The target was an ABM domain-containing protein from Anaerolineae, possibly a single domain of it: MIVGTMDPRNATTREDRLMIVVQGDFTIKPGKRDEAIAAMTKVAKATQQEAGCIRYNFYADLEDPNRFIVYEEWESQAHLDAHLASDNPPPHMVEFRKANENIRESADVHFMTAERIQR

The starting binder was a 124-residue nanobody: QVQLQESGGGLVQAGGSLRLSCATSTHLLGLGTMAWFRQAPGKEREFVAVLELYFGNTDYANSVKNRFTISRDNAKNTVYLQMNSLKPEDTAVYYCAASKKYDRRLKEEEYDNWGQGTQVTVSS

Predicted complex (target, then binder):
């Protein structure tokens, strides 16, 4: 039927099967690049251990040393919502928010749904 | 366009608490920053609290620090303002506002979408 076997009576909707993709575009305050990389590395390692986190990491722009993206893939909206929760937030997110106040100049974040093309 | 709807206002005695809600017509992550403003009779509208919706950073007006808390529930597409230890000077119409920019330091004019407001009245 499909890759992997599902009982039709327990089949999820297409929406339940869509992953969430996030791309954040960030600029870092002049002189804060090393501090930013340390904070981003730490939060990425911790976030990769969260339930439903498929991929999470930061990547540097090749031309502008103060620009980075974060690229994230989450199994569901519910998993991303837990990652970003105000109530009982993950401790690494609380720590990252504090560090981010001193290092980020700007941000622009995009959210998408996606399916991987099956082979 | 994003629609914002405040609720939870009302009459409360000084020292009391209220929680305001701002329901949005889209998932909160489609917005960048949400804030609460208030306008007392005969006064200019003033900043109260702000939440940057991706990283969750917040800020508050000095007059409400440690009494008010801004938060969100992404599953309900709702931002809240928990107001504790209310004072008569907190009496105002409270508005929620949203911007697509991810910045806690936005000026009032940088918010693109506004709710219609909810009245909070604190009796002495």
């Amino acid at each position: 039927m499909i890759v992997g076997t599902m009982d039709p009576r327990n089949a999820t909707t297409r929406e339940d099967r869509l992953m969430i993709v996030v791309q954040g575009d960030f600029t870092i305050k002049p002189g804060k690049r090393d501090e930013a990389i340390a904070a981003m590395t730490k939060v990425a390692k911790a976030t990769q251990q969260e339930a439903g986190c498929i991929r999470y990491n930061f990547y540097a722009d090749l031309e502008d040393p103060n620009r980075f993206i974060v690229y994230e893939e989450w199994e569901s909206q519910a998993h991303l919502d837990a990652h970003l929760a105000s109530d009982n937030p993950p401790p690494h997110m609380v720590e990252f928010r504090k560090a981010n106040e001193n290092i980020r100049e700007s941000a622009d974040v995009h959210f998408m749904t996606a399916e991987r093309i099956q082979r | 366009q994003v629609q914002l709807q405040e609720s939870g206002g009302g009459l409360v005695q000084a020292g009391g608490s209220l929680r305001l809600s701002c329901a949005t017509s889209t998932h909160l992550l489609g917005l960048g920053t949400m804030a609460w403003f208030r306008q007392a009779p005969g006064k200019e509208r003033e900043f109260v609290a702000v939440l940057e919706l991706y990283f969750g950073n917040t800020d508050y007006a000095n007059s409400v620090k440690n009494r008010f808390t801004i938060s969100r529930d992404n599953a309900k597409n709702t931002v809240y303002l928990q107001m504790n230890s209310l004072k008569p000077e907190d009496t105002a119409v409270y508005y929620c506002a949203a911007s697509k920019k991810y910045d806690r330091r936005l000026k009032e004019e940088e918010y693109d979408n506004w709710g219609q407001g909810t009245q909070v009245t604190v009796s002495s």

The site combined target helices, carrying Q77, D81, L84, F96 and R97, with strands carrying V22, E72, V109 and F111. The binder's CDR1 loop lay near target Q77 and L84, CDR2 reached both helix and strand residues, and CDR3 rested against target A107 to V109. Numbering runs sequentially along each chain, without an antibody scheme.

All structures and binding effects here were computed, not measured, and may be mistaken. Each mutant was made from the best design so far, called the template.

The first mutant carried F55Y and R104S. In CDR2, F55 had packed against target F26, F96, N100 and R104, its backbone hydrogen-bonded to target R97. The binder's own R104, in CDR3, had only grazed target E101. Relative to the template, predicted binding deteriorated sharply. No reliable placement of the binder emerged, so contacts could not explain the loss, and the template stayed.

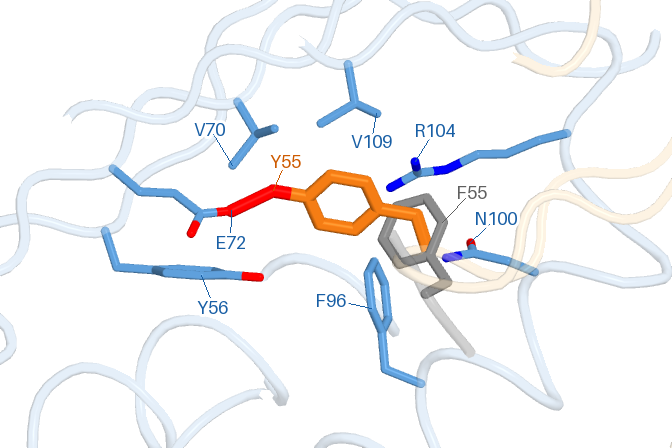
F55Y is shown near target F96, N100 and R104, with the old side chain gray, the new one orange and target residues blue. Only one of the repeated predictions is pictured each time, with dashes for its possible hydrogen bonds; the text goes by what most predictions agree on, which may be fewer bonds.

Y54F and N57L both altered CDR2. Y54 had touched target V22, V109 and F111 and hydrogen-bonded to E72, while N57 had lain against target R97 and bonded to its backbone. The computed effect on binding was strongly unfavorable, and both edits were dropped. F54 kept the hydrophobic contacts and added target V70, and L57 shifted to target N100. Neither new side chain could form hydrogen bonds, so losing one or both bonds probably mattered.

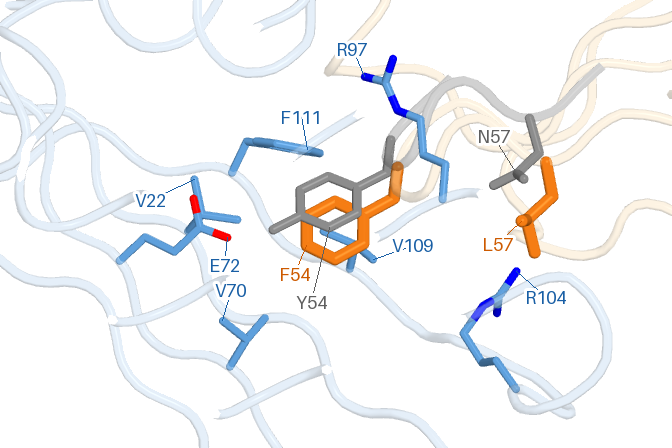
Y54F and N57L are shown with target V22, E72, R97, V109 and F111.

The next mutant combined N57T, at the residue bonded to target R97's backbone, with Y102M, at a CDR3 ring that had covered target A107, D108 and V109. Binding was expected to be far weaker than the template's, and the pair was discarded. The binder's position was too uncertain to assign contacts. A shorter reach at 57 or a missing ring at 102 might have contributed.

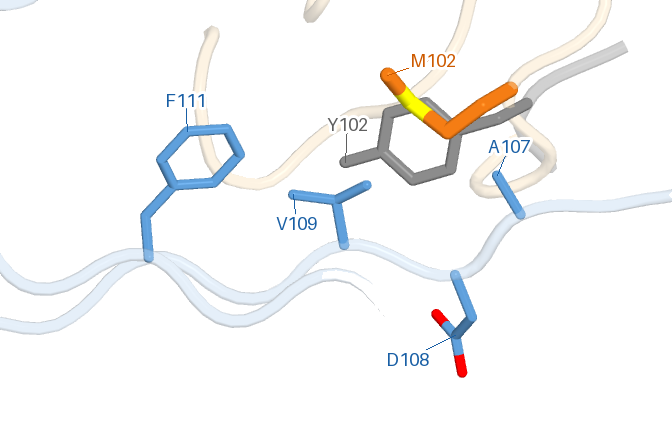
Y102M is shown beside target A107, D108, V109 and F111.

Y102H and R104N changed that same tyrosine on the target's strand and the arginine that had brushed target E101. Mutant and template were predicted to bind about equally, so the template remained. H102 still touched target A107 and V109 and hydrogen-bonded to the V109 backbone, suggesting that another ring could serve here. Binder N104 had no lasting contact, and binder E52 lost its salt bridge to target R104.

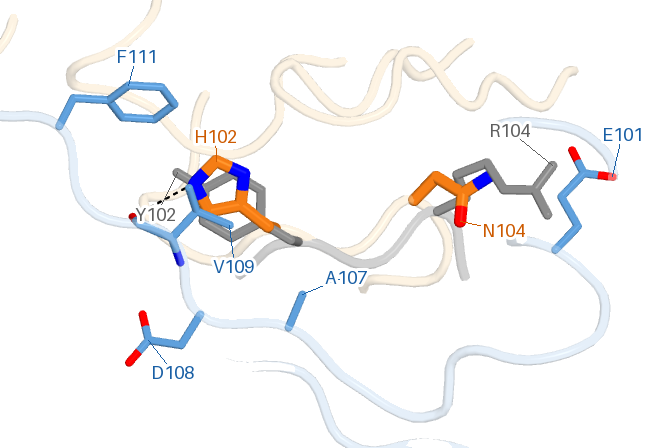
Y102H and R104N are shown with target E101, A107, D108 and V109.

G30Y added a side chain where CDR1 had made no steady contact, while R104G removed the one skimming target E101. With these edits, the modelled complex was about as stable as before, and neither was retained. Y30 hydrogen-bonded to target Q77 and leaned on F111. However, binder F55 left target F96 and binder R72 stopped packing against target L84, so gains and losses may have cancelled.

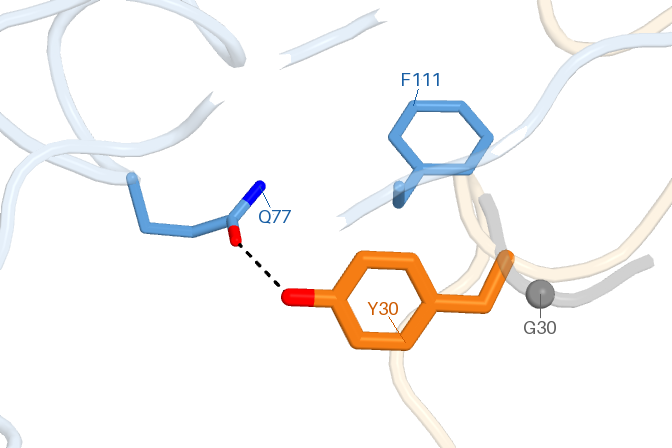
G30Y is shown beside target Q77 and F111.

Another mutant paired S99E, at a CDR3 position with no regular target partner, with R104G, again removing the light touch on target E101. The pair was predicted to be detrimental and was set aside. Neither new residue engaged the target. Binder Y102 gained contacts with target R104 and F111, but binder E52 lost its salt bridge. That bridge had also vanished in an earlier neutral mutant, so the contacts offered no clear explanation.

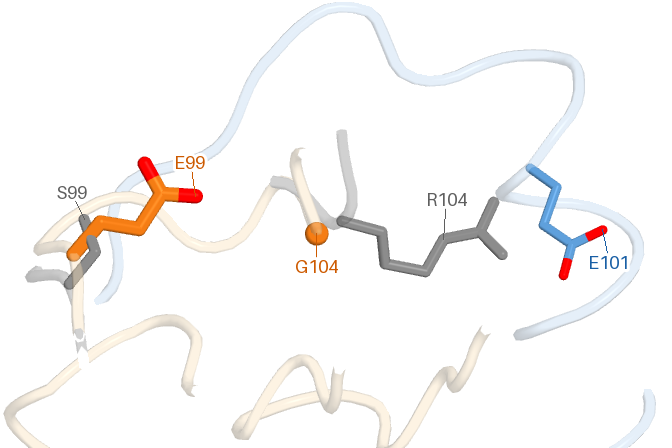
R104G and S99E are shown with target E101.

G30Y was then tried with D103N in CDR3, and neither original residue had consistently touched the target. Predicted binding improved, and this mutant became the template. Y30 again met target Q77 and F111, while N103 found no steady partner. Binder F55 traded target F96 for A107 and V109. Since Y30 had made the same contacts before without a net gain, removing the charge at 103 or keeping binder R104 may have mattered.

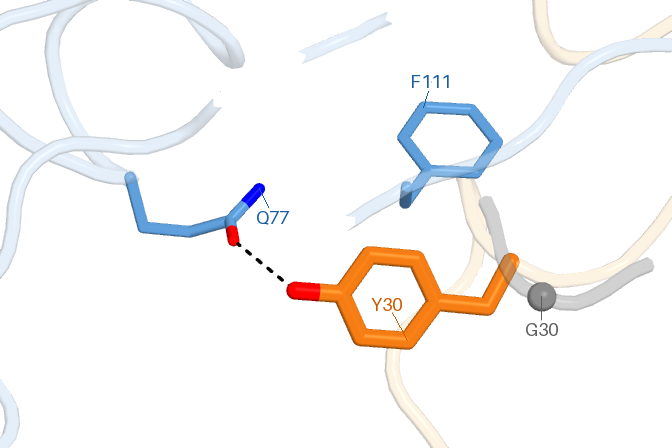
G30Y is shown with target Q77 and F111.

Y54L and Y102T replaced two tyrosines. Y54 had bonded to target E72 and nestled against L84, V109 and F111, and Y102 had covered target A107 to V109. The predicted effect on binding was severely unfavorable, leaving the template unchanged. No dependable arrangement of the complex was found. Plausibly the smaller side chains could not fill in for the rings, and leucine could offer target E72 no hydrogen bond.

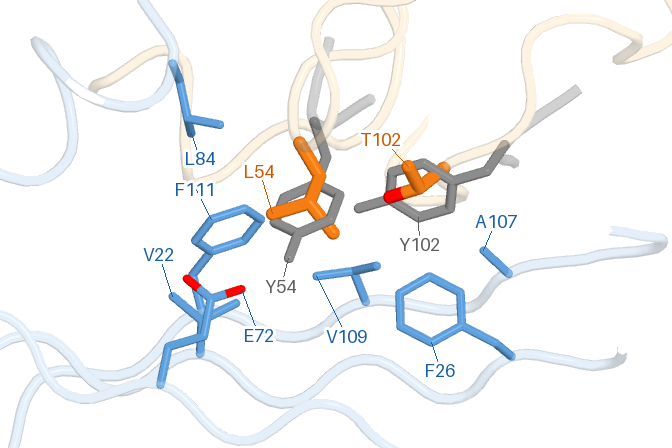
Y54L and Y102T are shown among target E72, L84, A107, V109 and F111.

L53G in CDR2 and K100N in CDR3 changed residues that had held no steady target contact. This mutant was expected to bind more strongly than the template, and replaced it. The new residues also stayed out of contact, but binder F55 returned to target F96, leaving target R104 and A107, and binder L29 lost target F111. The benefit was probably indirect, perhaps from glycine's backbone freedom or the removal of lysine's charge.

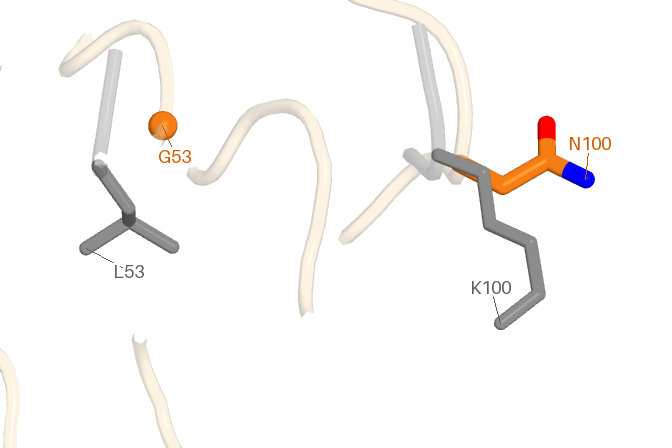
K100N and L53G are shown with no target residue close enough to draw.

L28I in CDR1 and L106Y in CDR3 likewise replaced residues without regular target partners. Set against the template, the mutant was predicted to bind tighter, and both edits were carried forward. Neither new residue engaged the target. However, binder Y102 now hydrogen-bonded to the backbone of target V109, and binder N103 bonded to the backbone of target E105 and touched S106. CDR3 may have settled more closely along the strand, though neither edit was tested alone.

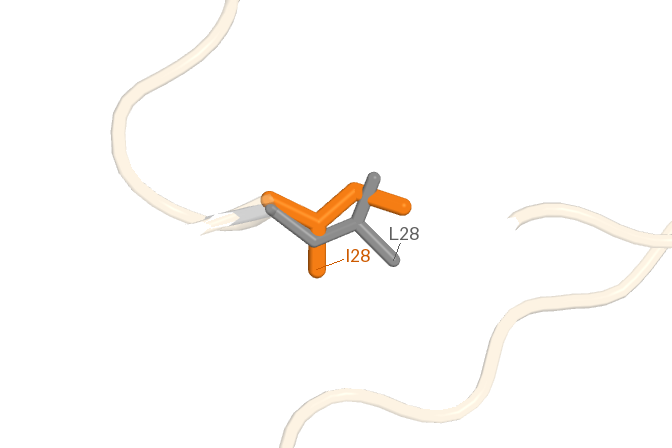
L28I is shown with no target residue near enough to include.

N57V and T58H altered neighbors in CDR2. N57 had by now bonded to both target E101 and the R97 backbone, whereas T58 had only grazed E101. With these edits, the modelled complex was much less stable, and the template stood. V57 touched both target residues without hydrogen bonds, and H58 remained peripheral. Every mutant replacing N57 had fared badly, suggesting that its amide mattered, although each carried a second edit.

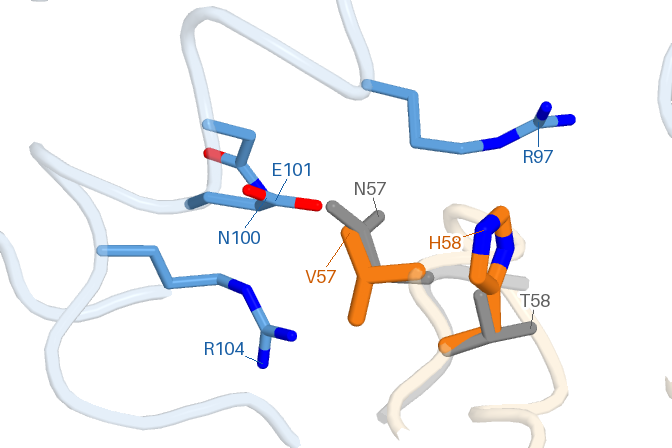
N57V and T58H are shown with target R97, N100, E101 and R104.

H27K came with F55W. In CDR1, H27 had hydrogen-bonded to target Q77 and D81, while F55 had rested on target F96 with a backbone bond to R97. The pair was predicted to be inconsequential and was not adopted. K27 touched target Q77 and formed a salt bridge with D81. W55 kept the old contacts and also reached target R104, A107 and V109. There seemed to be room for a larger ring, but the added contact brought no evident net gain.

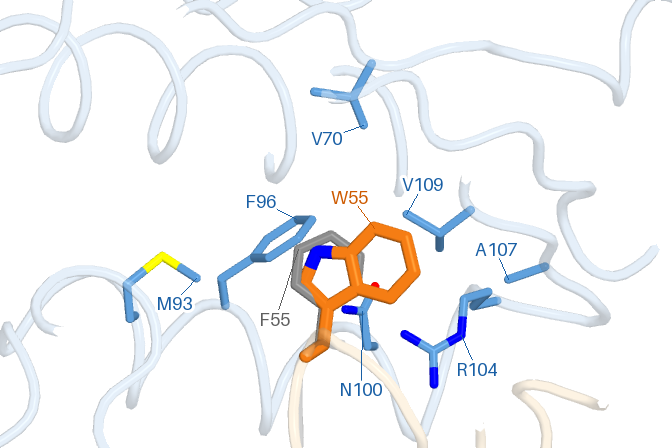
F55W is shown among target F96, R104, A107 and V109.

Y54F and Y102G removed the hydroxyl that had bonded to target E72 and the side chain that had lain along target A107 to V109. Predicted binding deteriorated greatly, so the template was kept. F54 remained among its hydrophobic neighbors without the hydrogen bond, and G102 scarcely reached target R104 and A107. Binder N57 also lost its bond to target E101. Either edit could have been costly, as each removed a direct interaction.

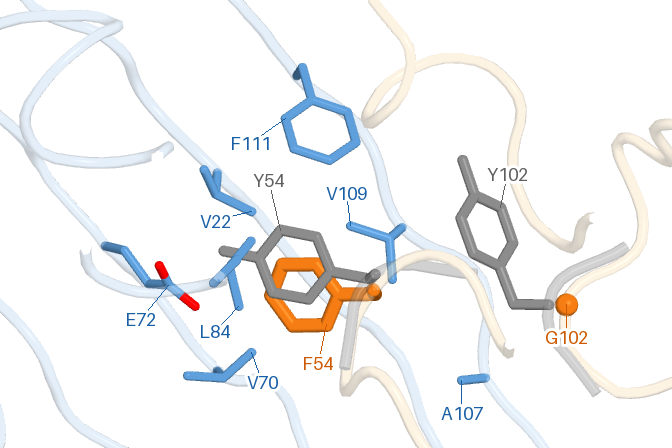
Y54F and Y102G are shown with target V22, E72, A107, V109 and F111.

Y30M and F55Y changed the residue touching target Q77 and F111 and the ring lying on target F96. The computed effect on binding was essentially null, and the template stayed. M30 kept target F111 but lost Q77, while Y55 packed against target F26, M93 and F96. Tyrosine therefore seemed acceptable at 55, so the first mutant's result probably depended on its companion edit or its different template.

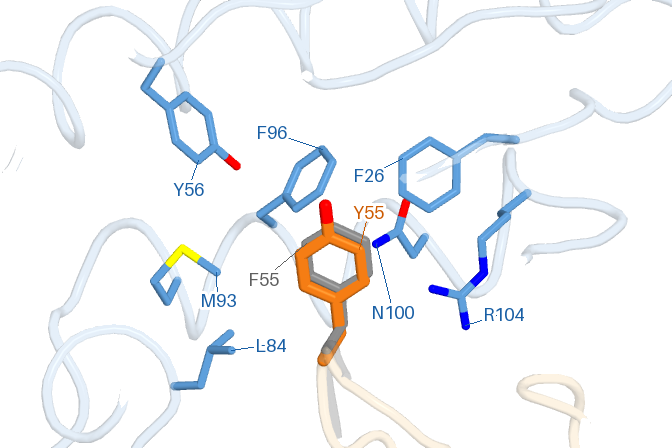
F55Y is shown among target F26, M93 and F96.

E52V and F55N replaced the glutamate salt-bridged to target R104 and the ring against target F96. Binding was expected to be far weaker than the template's, and the edits were rejected. The binder could not be placed with confidence. Losing a charge pair, putting a small polar group in a hydrophobic spot, or both, might have been responsible.

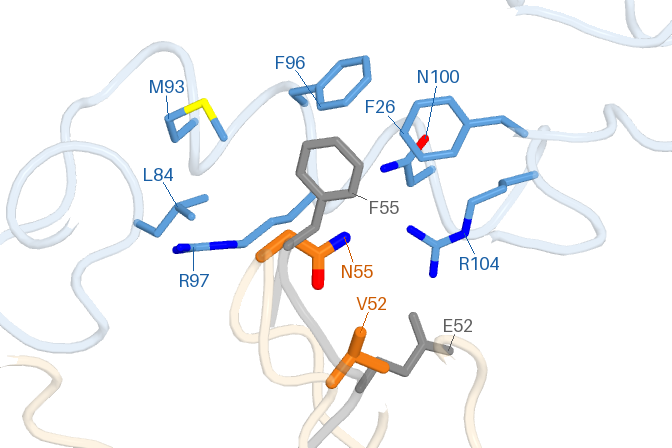
F55N and E52V are laid onto the earlier design's pose, near target F26, F96, R97 and R104.

The best design carried L28I, G30Y, L53G, K100N, D103N and L106Y, had a confidently modelled interface, and was predicted to bind far better than the start: QVQLQESGGGLVQAGGSLRLSCATSTHILYLGTMAWFRQAPGKEREFVAVLEGYFGNTDYANSVKNRFTISRDNAKNTVYLQMNSLKPEDTAVYYCAASNKYNRRYKEEEYDNWGQGTQVTVSS

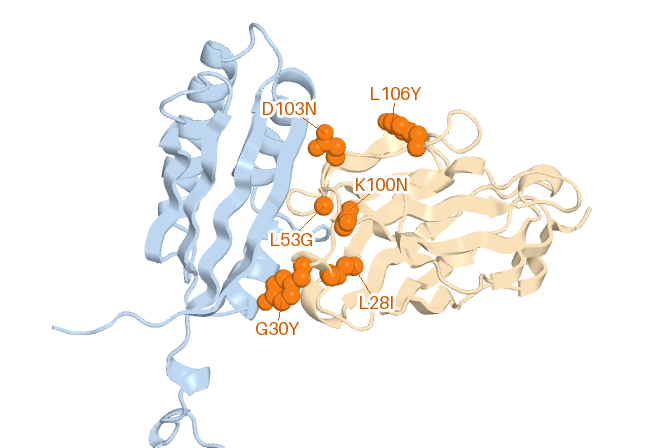
The whole final complex is shown with the target pale blue, the binder pale orange and the side chains that differ from the start as orange spheres.

Overall, the predictions favored a binder anchored by Y54, whose ring met target V22, L84, V109 and F111 while its hydroxyl reached E72. They also favored an aromatic residue at 55 against target F96, asparagine at 57 bonding to target R97 and E101, and a ring at 102 along the target's strand. Around this core, binder 27 accepted histidine or lysine near target D81, binder 30 accepted tyrosine or methionine on target F111, and binder E52 paired with target R104.

Because edits came in pairs, these preferences remained inferences. The predictions argued against removing the hydroxyl at 54, the amide at 57 or the rings at 55 and 102. They favored keeping that core and varying nearby loop positions with no steady target contact, where every retained edit had been made.